The binder covered a patch of strands, loops and a short stretch of helix on an archaeal AbrB/MazE/SpoVT family DNA-binding domain-containing protein. Lysines and an arginine dotted this surface, among hydrophobic and small polar residues.

Target sequence: MPQLVKGGKHVYGWSKVGQTGTVAVPDEALKDYNLKPPSKVILMTASKRSGGFAITTPSLLRNSKLSVILDKMPRLAEFQLPEGEPVKMATKTYCWVKLNSNKTFNVPLETLNKYGVNAGDQLLLVRGSGLALAFIVKGSLIEEARKHVSLPTFN

Starting design, a helical minibinder of 89 residues: NEEEEEDREFFEKIFRRLLDAVRLFARSGGGNLDKVLDMLKDILIALLLEKMDKEVDGDEEMVKKLDKIIDIMVEIVKSFKDLILRRRR

A model of the two together, with the target as the first chain:
């Protein structure tokens, strides 16, 4: 798997957002984040500079200092909100969606727009931390990643 | 620059929120512990999420600074949890 290492960042490649809001997750990221489709994932707003969103799970968060997030949003943590419905806490917007057997998840386009993401956008998949996989749309890492012709595109 | 200004504004907000929690604790004579703890947990969440953002952005220096502050806040939150438990016994 190609790795982008500028600044020490592990990059999986690109994922293009489908016309209905479908996004693919590559096998390497599924393994690294212990994601086992079919399952459920939580989305959260990514950085202001990078745009986009990150995905995580209650299991990942519970085993970290971020477990307090689950305490603050118990309905999100238990997947009891409508799928894809956004909830805001402080500066970030959260939702949950199913991670399908075909290794994709679908986010309502209206919800994607809250992350600065539109259908057809090219998302760079970044291992920012071990807690959440980032899907970013802008910033210097995007410009650097475009120079690496060997990075795969998923979906 | 804009990045340094944004970082300064983030920490000013964190400090303001910490001051608010301290003021509540002081005004209540050491009471309102559940509400104070909730405010402190909100601060910890904000710091942890900022660290995640800086990890994605590749700002290793800020990640290190945030880690140090997070370690302190974890101890503060733990101390208030322990205080609440002692008072409930």
């Amino acid at each position: 798997m190609p790795q982008l290492v500028k600044g020490g960042k592990h990059v999986y490649g690109w994922s293009k957002v489908g016309q209905t809001g479908t996004v693919a997750v590559p096998d390497e990221a599924l393994k690294d984040y212990n994601l086992k489709p079919p399952s459920k994932v939580i989305l959260m707003t990514a950085s202001k500079r990078s745009g986009g969103f990150a995905i995580t799970t209650p299991s990942l968060l519970r085993n970290s200092k971020l477990s307090v997030i689950l305490d603050k949003m118990p309905r999100l943590a238990e997947f009891q909100l409508p799928e894809g419905e956004p909830v805001k806490m402080a500066t970030k917007t959260y939702c949950w969606v199913k991670l399908n057997s075909n290794k994709t998840f679908n986010v309502p386009l209206e919800t994607l727009n809250k992350y600065g993401v539109n259908a057809g956008d090219q998302l760079l998949l970044v291992r920012g931390s071990g807690l959440a996989l980032a899907f970013i749309v802008k910033g210097s890492l995007i410009e650097e990643a475009r120079k690496h012709v060997s990075l795969p595109t998923f979906n | 620059n804009e990045e340094e200004e944004e970082d300064r504004e983030f920490f000013e907000k964190i400090f303001r929120r910490l001051l608010d929690a301290v003021r509540l604790f002081a005004r209540s004579g050491g009471g309102n512990l559940d509400k104070v703890l909730d405010m402190l947990k909100d601060i910890l969440i904000a710091l942890l999420l900022e660290k995640m953002d800086k990890e994605v952005d590749g700002d290793e220096e800020m990640v290190k600074k945030l880690d140090k502050i997070i370690d302190i806040m974890v101890e503060i939150v733990k101390s208030f949890k322990d205080l609440i438990l002692r008072r409930r016994r």

All structures and binding effects described here were predicted by computation, and none was measured. Each variant was built on the best design so far, called the reference, and compared with it.

## Variant 1: D7N, D42P, L49Y

The binder's D7 and D42 formed salt bridges with target R49 and K72, respectively, while its L49 lay against target L66, I69 and K92. Computationally, the triple mutant bound far less favorably than the reference. Y49 hydrogen-bonded to target Y94, but both salt bridges disappeared. Proline may also have disturbed the second helix, though no mutation could be blamed individually.

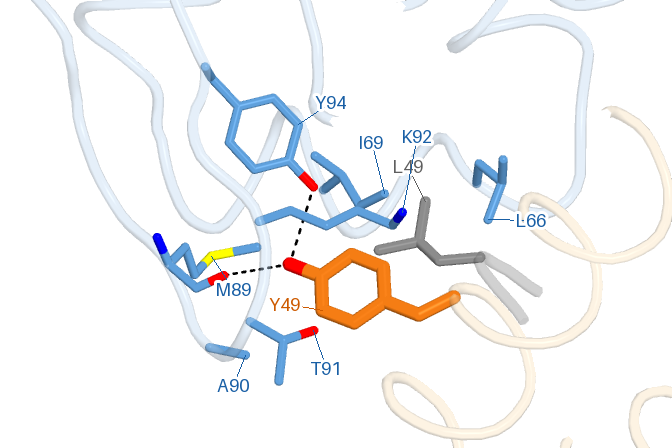
L49Y near target L66, I69, K92 and Y94, with the old side chain gray, the new one orange and target residues blue. In every panel, a dashed line is a polar contact in that particular model; the text counts only contacts that most of the models share.

## Variant 2: D53V

The binder's D53 rested on target S47 and paired with target K92. Once valine was introduced, the design became a much weaker binder in the model. V53 still touched S47 but could not form the salt bridge, and binder D57 lost its hydrogen bonds to target S47 and S50. The aspartate probably helped anchor this end of the helix.

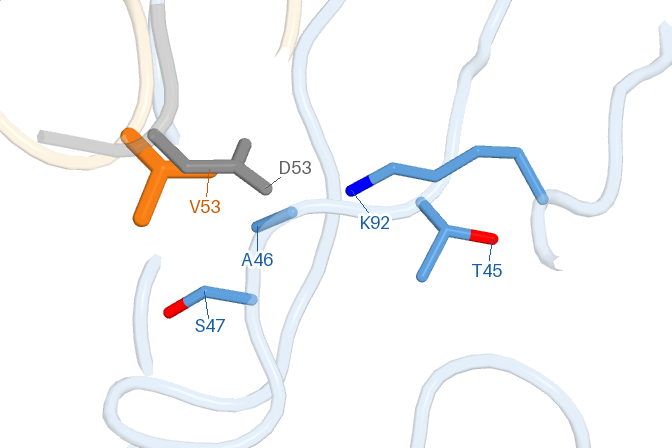
D53V beside target S47 and K92.

## Variant 3: I45Y, E55N, D57Y

Binder I45 nestled among target V68, I69, K72 and M89, and E55 made a backbone hydrogen bond to target K9. Binder D57 engaged target S47, R49 and S50. The variant was expected to bind far more weakly than the reference. No reliable bound arrangement emerged, so crowding by the tyrosines remained only a guess.

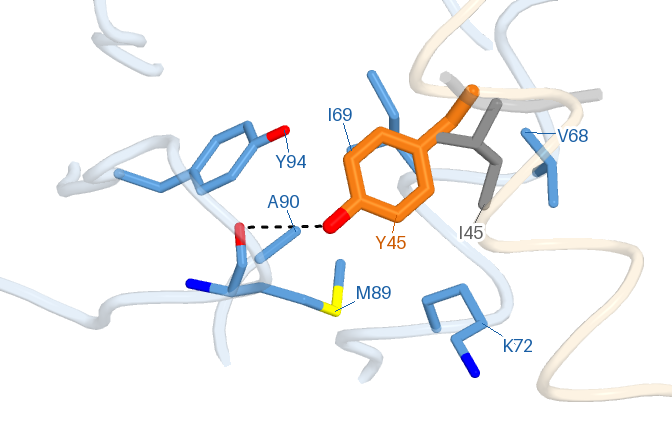
I45Y with target V68, I69, K72 and M89.

## Variant 4: E3F, L48K, G58L

In the binder, E3 paired with target R49, L48 leaned on target K65 and L66, and G58 grazed target K9. With these mutations, the predicted hold on the target was much looser. The binder could not be placed with confidence, leaving no contacts to explain the loss.

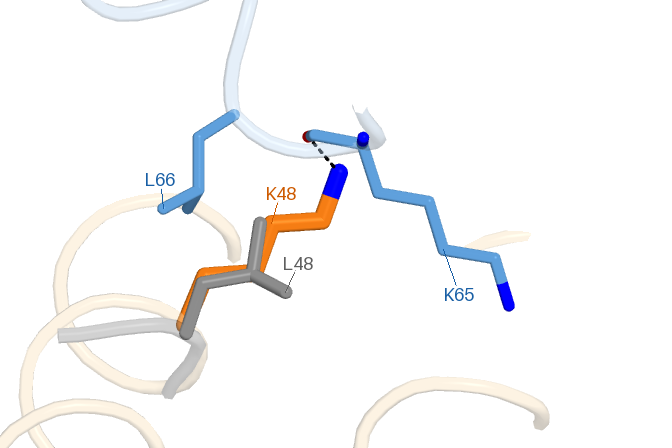
L48K with target K65 and L66.

## Variant 5: D71N

D71, on the binder's third helix, formed a salt bridge with target K65. Computationally, the binder carrying D71N bound comparably to the reference, which was retained. N71 had no lasting partner, suggesting that the bridge had been worth little, as is common when water competes for exposed charges.

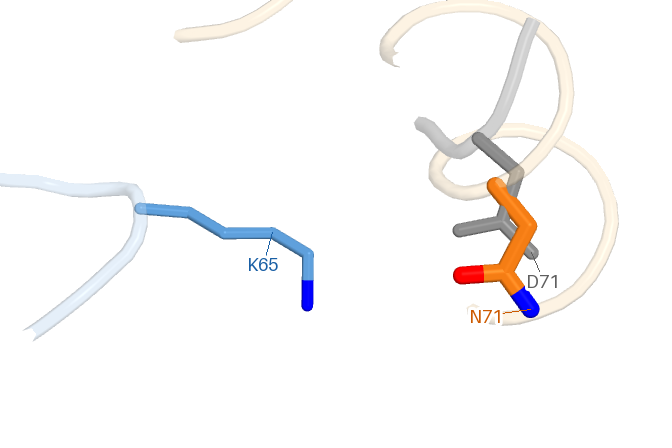
D71N and target K65.

## Variant 6: E55Y

Binder E55 bonded to target K9 through the backbone. With tyrosine in its place, predicted binding became much weaker. Y55 kept that bond and added packing against target K9 and G128, while binder L49 lost target I69 and binder D57 lost target S50. The extra packing may not have repaid the removal of an acid near a lysine.

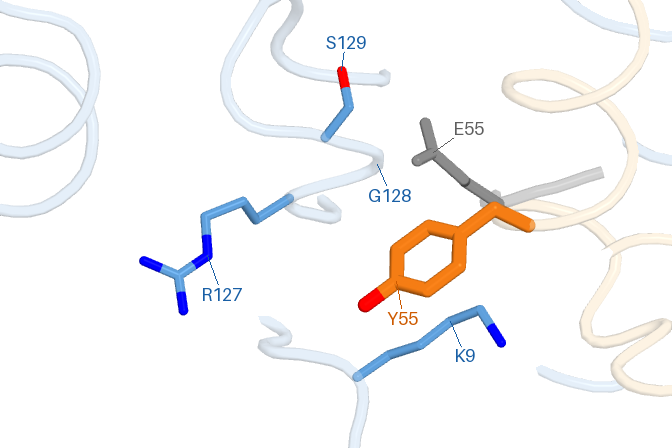
E55Y near target K9 and G128.

## Variant 7: K54W

The binder's K54 sat close to the like charge of target R49. The K54W variant was expected to bind more weakly than the reference. W54 lay against R49 and binder D57 gained a salt bridge to it, but binder E3 lost its packing there and D7 its salt bridge. The large ring may have disrupted more than the relief of repulsion was worth.

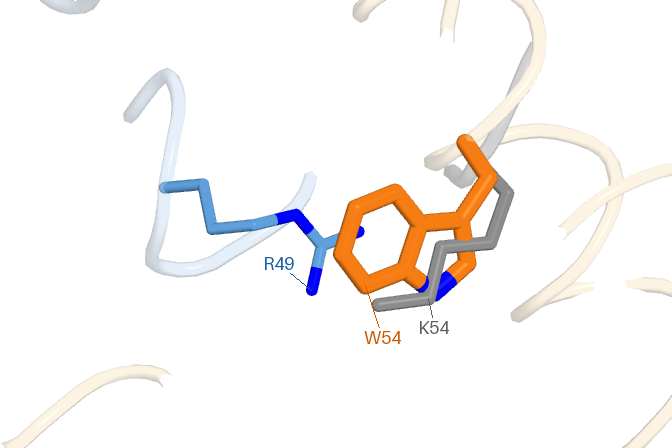
K54W beside target R49.

## Variant 8: L49Q, E55N, D71K

Binder L49 touched target L66, I69 and K92, E55 bonded to target K9, and D71 paired with target K65. Together, the mutations greatly loosened the modelled hold. Q49 hydrogen-bonded to target Y94 but left L66 and I69, N55 bonded to target K9 and G128, and K71 found no steady partner. Losing acids and adding a lysine plausibly suited this basic surface poorly, despite the new hydrogen bonds.

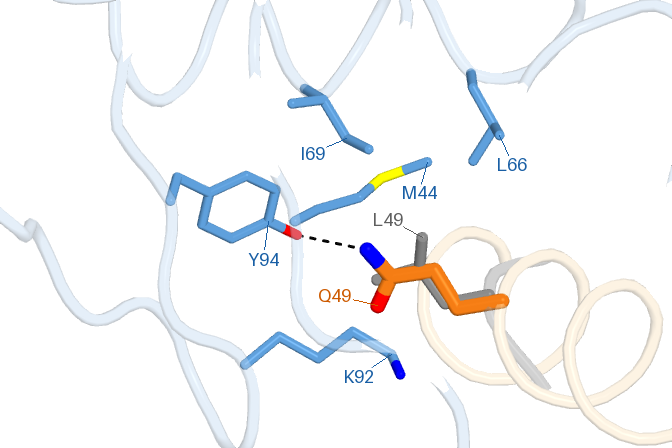
L49Q among target L66, I69, K92 and Y94.

## Variant 9: D53E, V56S, D71E

Binder D53 and D71 paired with target K92 and K65, respectively, and V56 touched target A134. Computationally, this variant bound far less favorably than the reference. E53 bonded to the backbone of target K48, S56 made a backbone hydrogen bond to target K9, and both salt bridges were gone. Keeping the charge thus did not preserve the pairings, although each mutation's share of the loss was unknown.

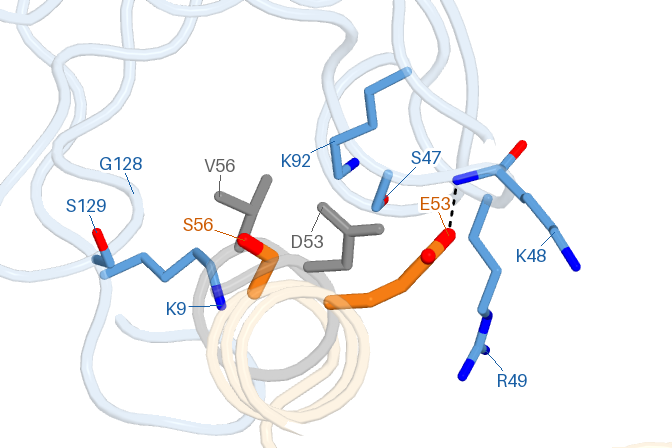
D53E and V56S near target K9, S47, K48 and K92.

## Variant 10: V56E

Binder V56 rested on target A134. Once glutamate was introduced, the design became a tighter binder in the model, and it was adopted as the reference. E56 kept A134, extended to target A46, S47 and G128, and hydrogen-bonded to the S47 backbone. Its length and acidic tip probably suited these loops, outweighing the loss of binder L49's contacts with target L66 and I69 and of the salt bridge from binder D7.

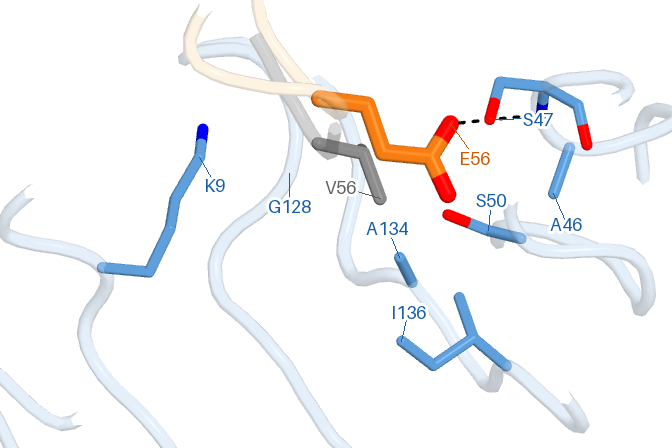
V56E among target A46, S47, G128 and A134.

## Variant 11: L49E, K51R, M52H

Binder L49 now touched only target K92, K51 had no steady partner, and M52 lay against target M44, L66, S129 and L131. The variant was expected to bind more tightly than the reference, and all three mutations were carried forward.

E49 stayed against K92 and hydrogen-bonded to target Y94 and to T91, including its backbone. R51 rested on target K65 despite their like charges, while H52 retained M44, L66 and L131. Binder L48 drew away from K65 and L66. The new hydrogen bonds offered a plausible explanation, but this variant could not apportion credit.

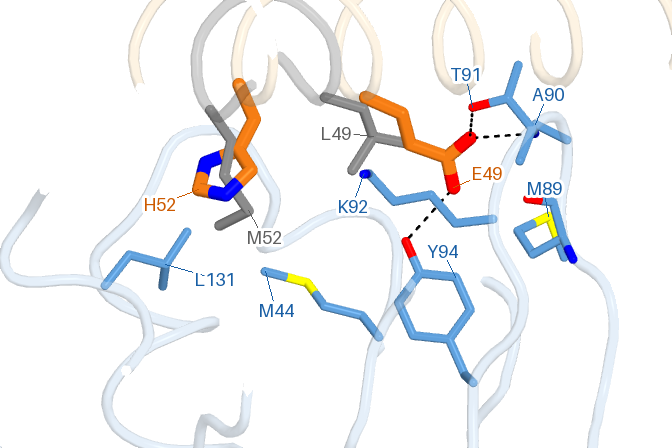
L49E and M52H with target M44, T91, K92, Y94 and L131.

## Variant 12: I84V

I84, on the binder's third helix, made no lasting contact with the target. Shortening it to valine left the predicted hold neither tighter nor looser, and the reference stood. V84 was equally uninvolved, as befitted a position away from the interface.

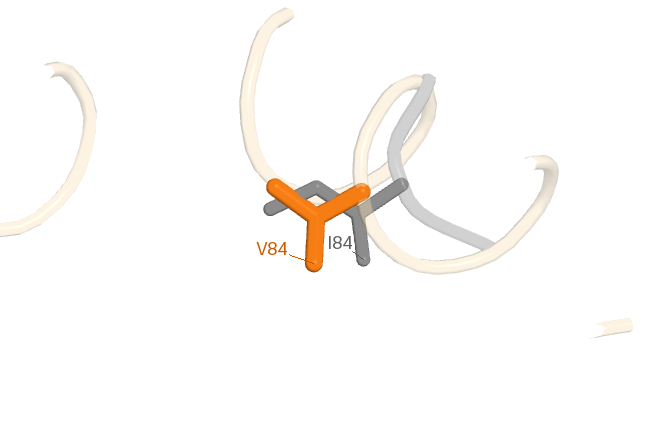
I84V, with no target residue near enough to be drawn.

## Variant 13: E49V, R51M, D53W

Binder E49 bonded to target T91 and Y94, R51 leaned on target K65, and D53 paired with target K92. Computationally, the triple mutant bound less favorably than the reference. V49 kept only its packing on K92, and M51 merely brushed K65. W53 bonded to the target's T45 backbone and covered its A46, S47 and A54. These gains apparently did not replace the lost hydrogen bonds and salt bridge.

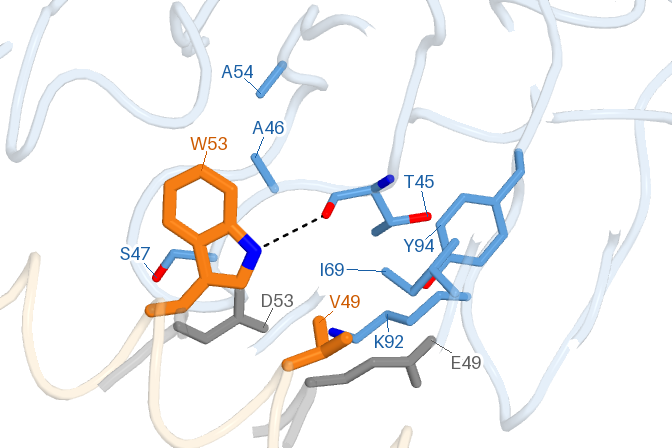
E49V and D53W with target T45, S47, A54, K92 and Y94.

## Variant 14: D53W

Binder D53 touched target S47 and paired with target K92. With tryptophan introduced alone, the design became a much weaker binder in the model. W53 spread over target M44 through S47 and A54, but the salt bridge vanished and binder H52 lost target M44. As with valine, the missing pairing was a likely cause. The contacts did not explain why variant 13, which included this mutation, suffered less.

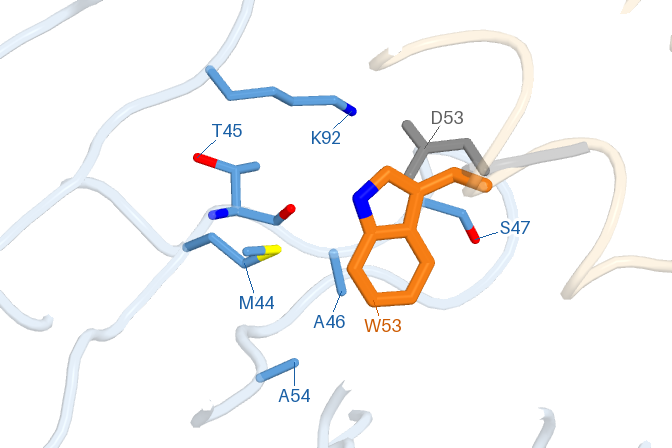
D53W among target M44, T45, A46, S47, A54 and K92.

## Variant 15: L48K

By now, binder L48 only skimmed target K65, L66 and V68. The L48K variant was expected to bind about as tightly as the reference and was not kept. K48 remained just as marginal, which probably explained the tolerance. This did not clear it in variant 4, where the leucine it replaced had been more engaged.

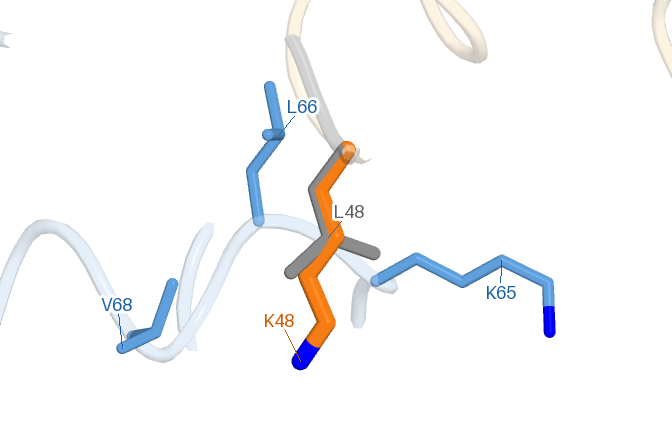
L48K near target K65, L66 and V68.

## Variant 16: D42T, M62F, D71K

Binder D42 paired with target K72, while M62 and D71 had no steady target contacts. The mutations left the modelled hold about the same, so the reference stayed. T42 gave up the salt bridge and touched target A90, while F62 and K71 remained unengaged. The bridge appeared dispensable in this combination.

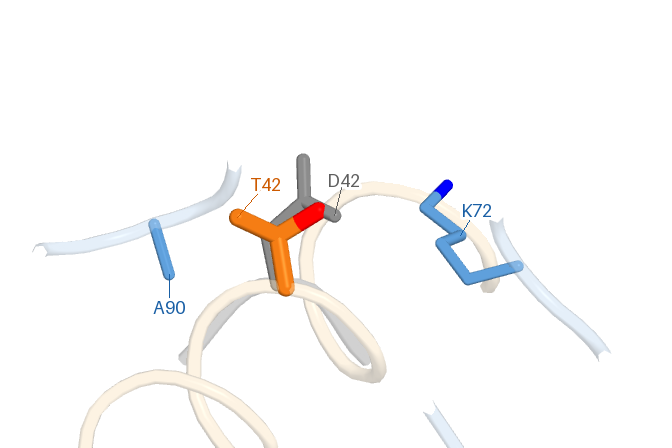
D42T with target K72 and A90.

## Variant 17: D42T, K54A, D67E

Of these binder residues, only D42 held a steady contact, its salt bridge to target K72. Computationally, the variant bound comparably to the reference and was not adopted. T42 again met target A90, the new alanine had no stable partner, and E67 grazed target K65. Binder D7 and D59 gained salt bridges to target R49, perhaps offsetting the lost one.

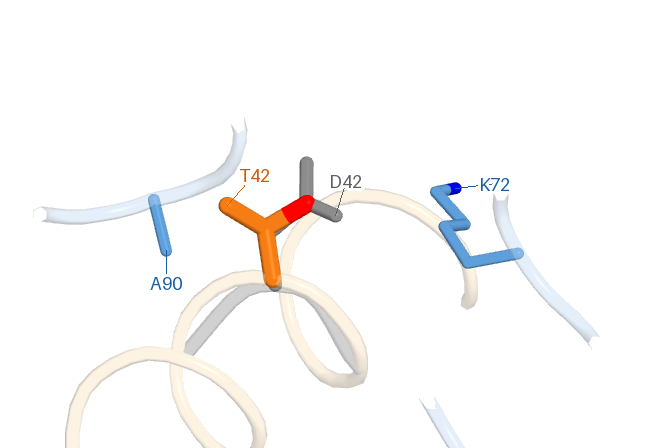
D42T beside target K72 and A90.

## Variant 18: E49A

Binder E49 hydrogen-bonded to target T91 and Y94 and lay against target K92. Once alanine was introduced, predicted binding became much weaker. A49 still touched K92, but the hydrogen bonds were gone and the binder shifted, with its I45 leaving target A90 and its R51 leaving target K65. This isolated mutation suggested that the glutamate helped fix the helix in position.

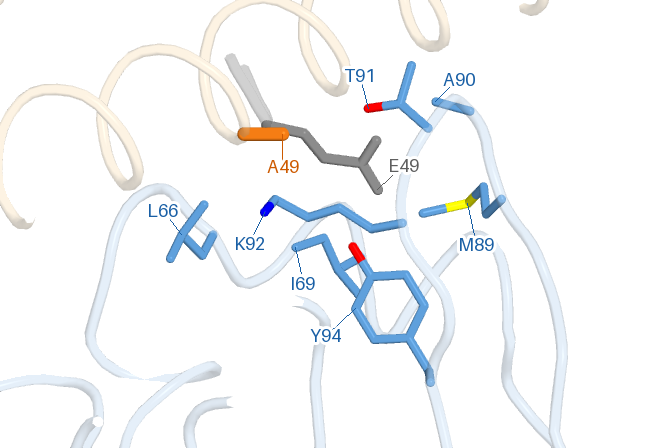
E49A near target T91, K92 and Y94.

The best design overall was variant 11, carrying L49E, K51R, M52H and V56E. It had a confidently modelled interface and was predicted to bind more tightly than the starting design.

Final sequence: NEEEEEDREFFEKIFRRLLDAVRLFARSGGGNLDKVLDMLKDILIALLEERHDKEEDGDEEMVKKLDKIIDIMVEIVKSFKDLILRRRR

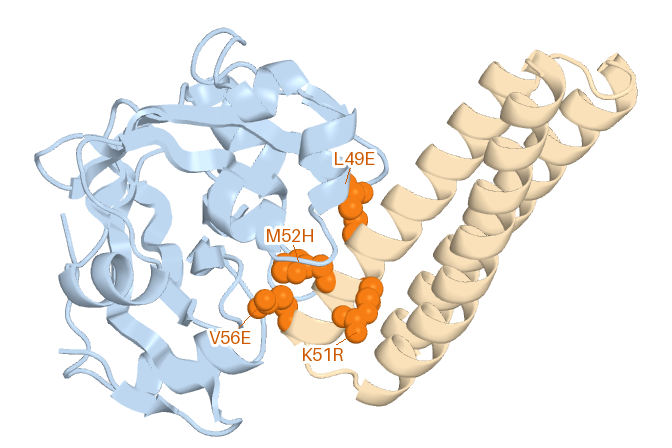
The final complex, with the target pale blue, the binder pale orange and side chains that differ from the start as orange spheres.

The predictions favored an interface carried by the binder's second helix, with acids at three positions. Glutamate at 49 reached target T91 and Y94, aspartate at 53 paired with target K92, and glutamate at 56 finally settled against target K9, G128 and S129. Around them, binder I45 supplied hydrophobic packing on target V68 and M89, H52 covered target M44, L66 and L131, and D57 bonded to target S47, although none of these was varied alone. Binder positions 42, 48, 71 and 84 tolerated some substitutions in the backgrounds tried.

The predictions argued against shortening E49, replacing D53, or placing bulky aromatics at binder positions 53 to 55. On this basic surface, they favored carboxylates of the length needed to reach specific partners over side chains that simply added packing.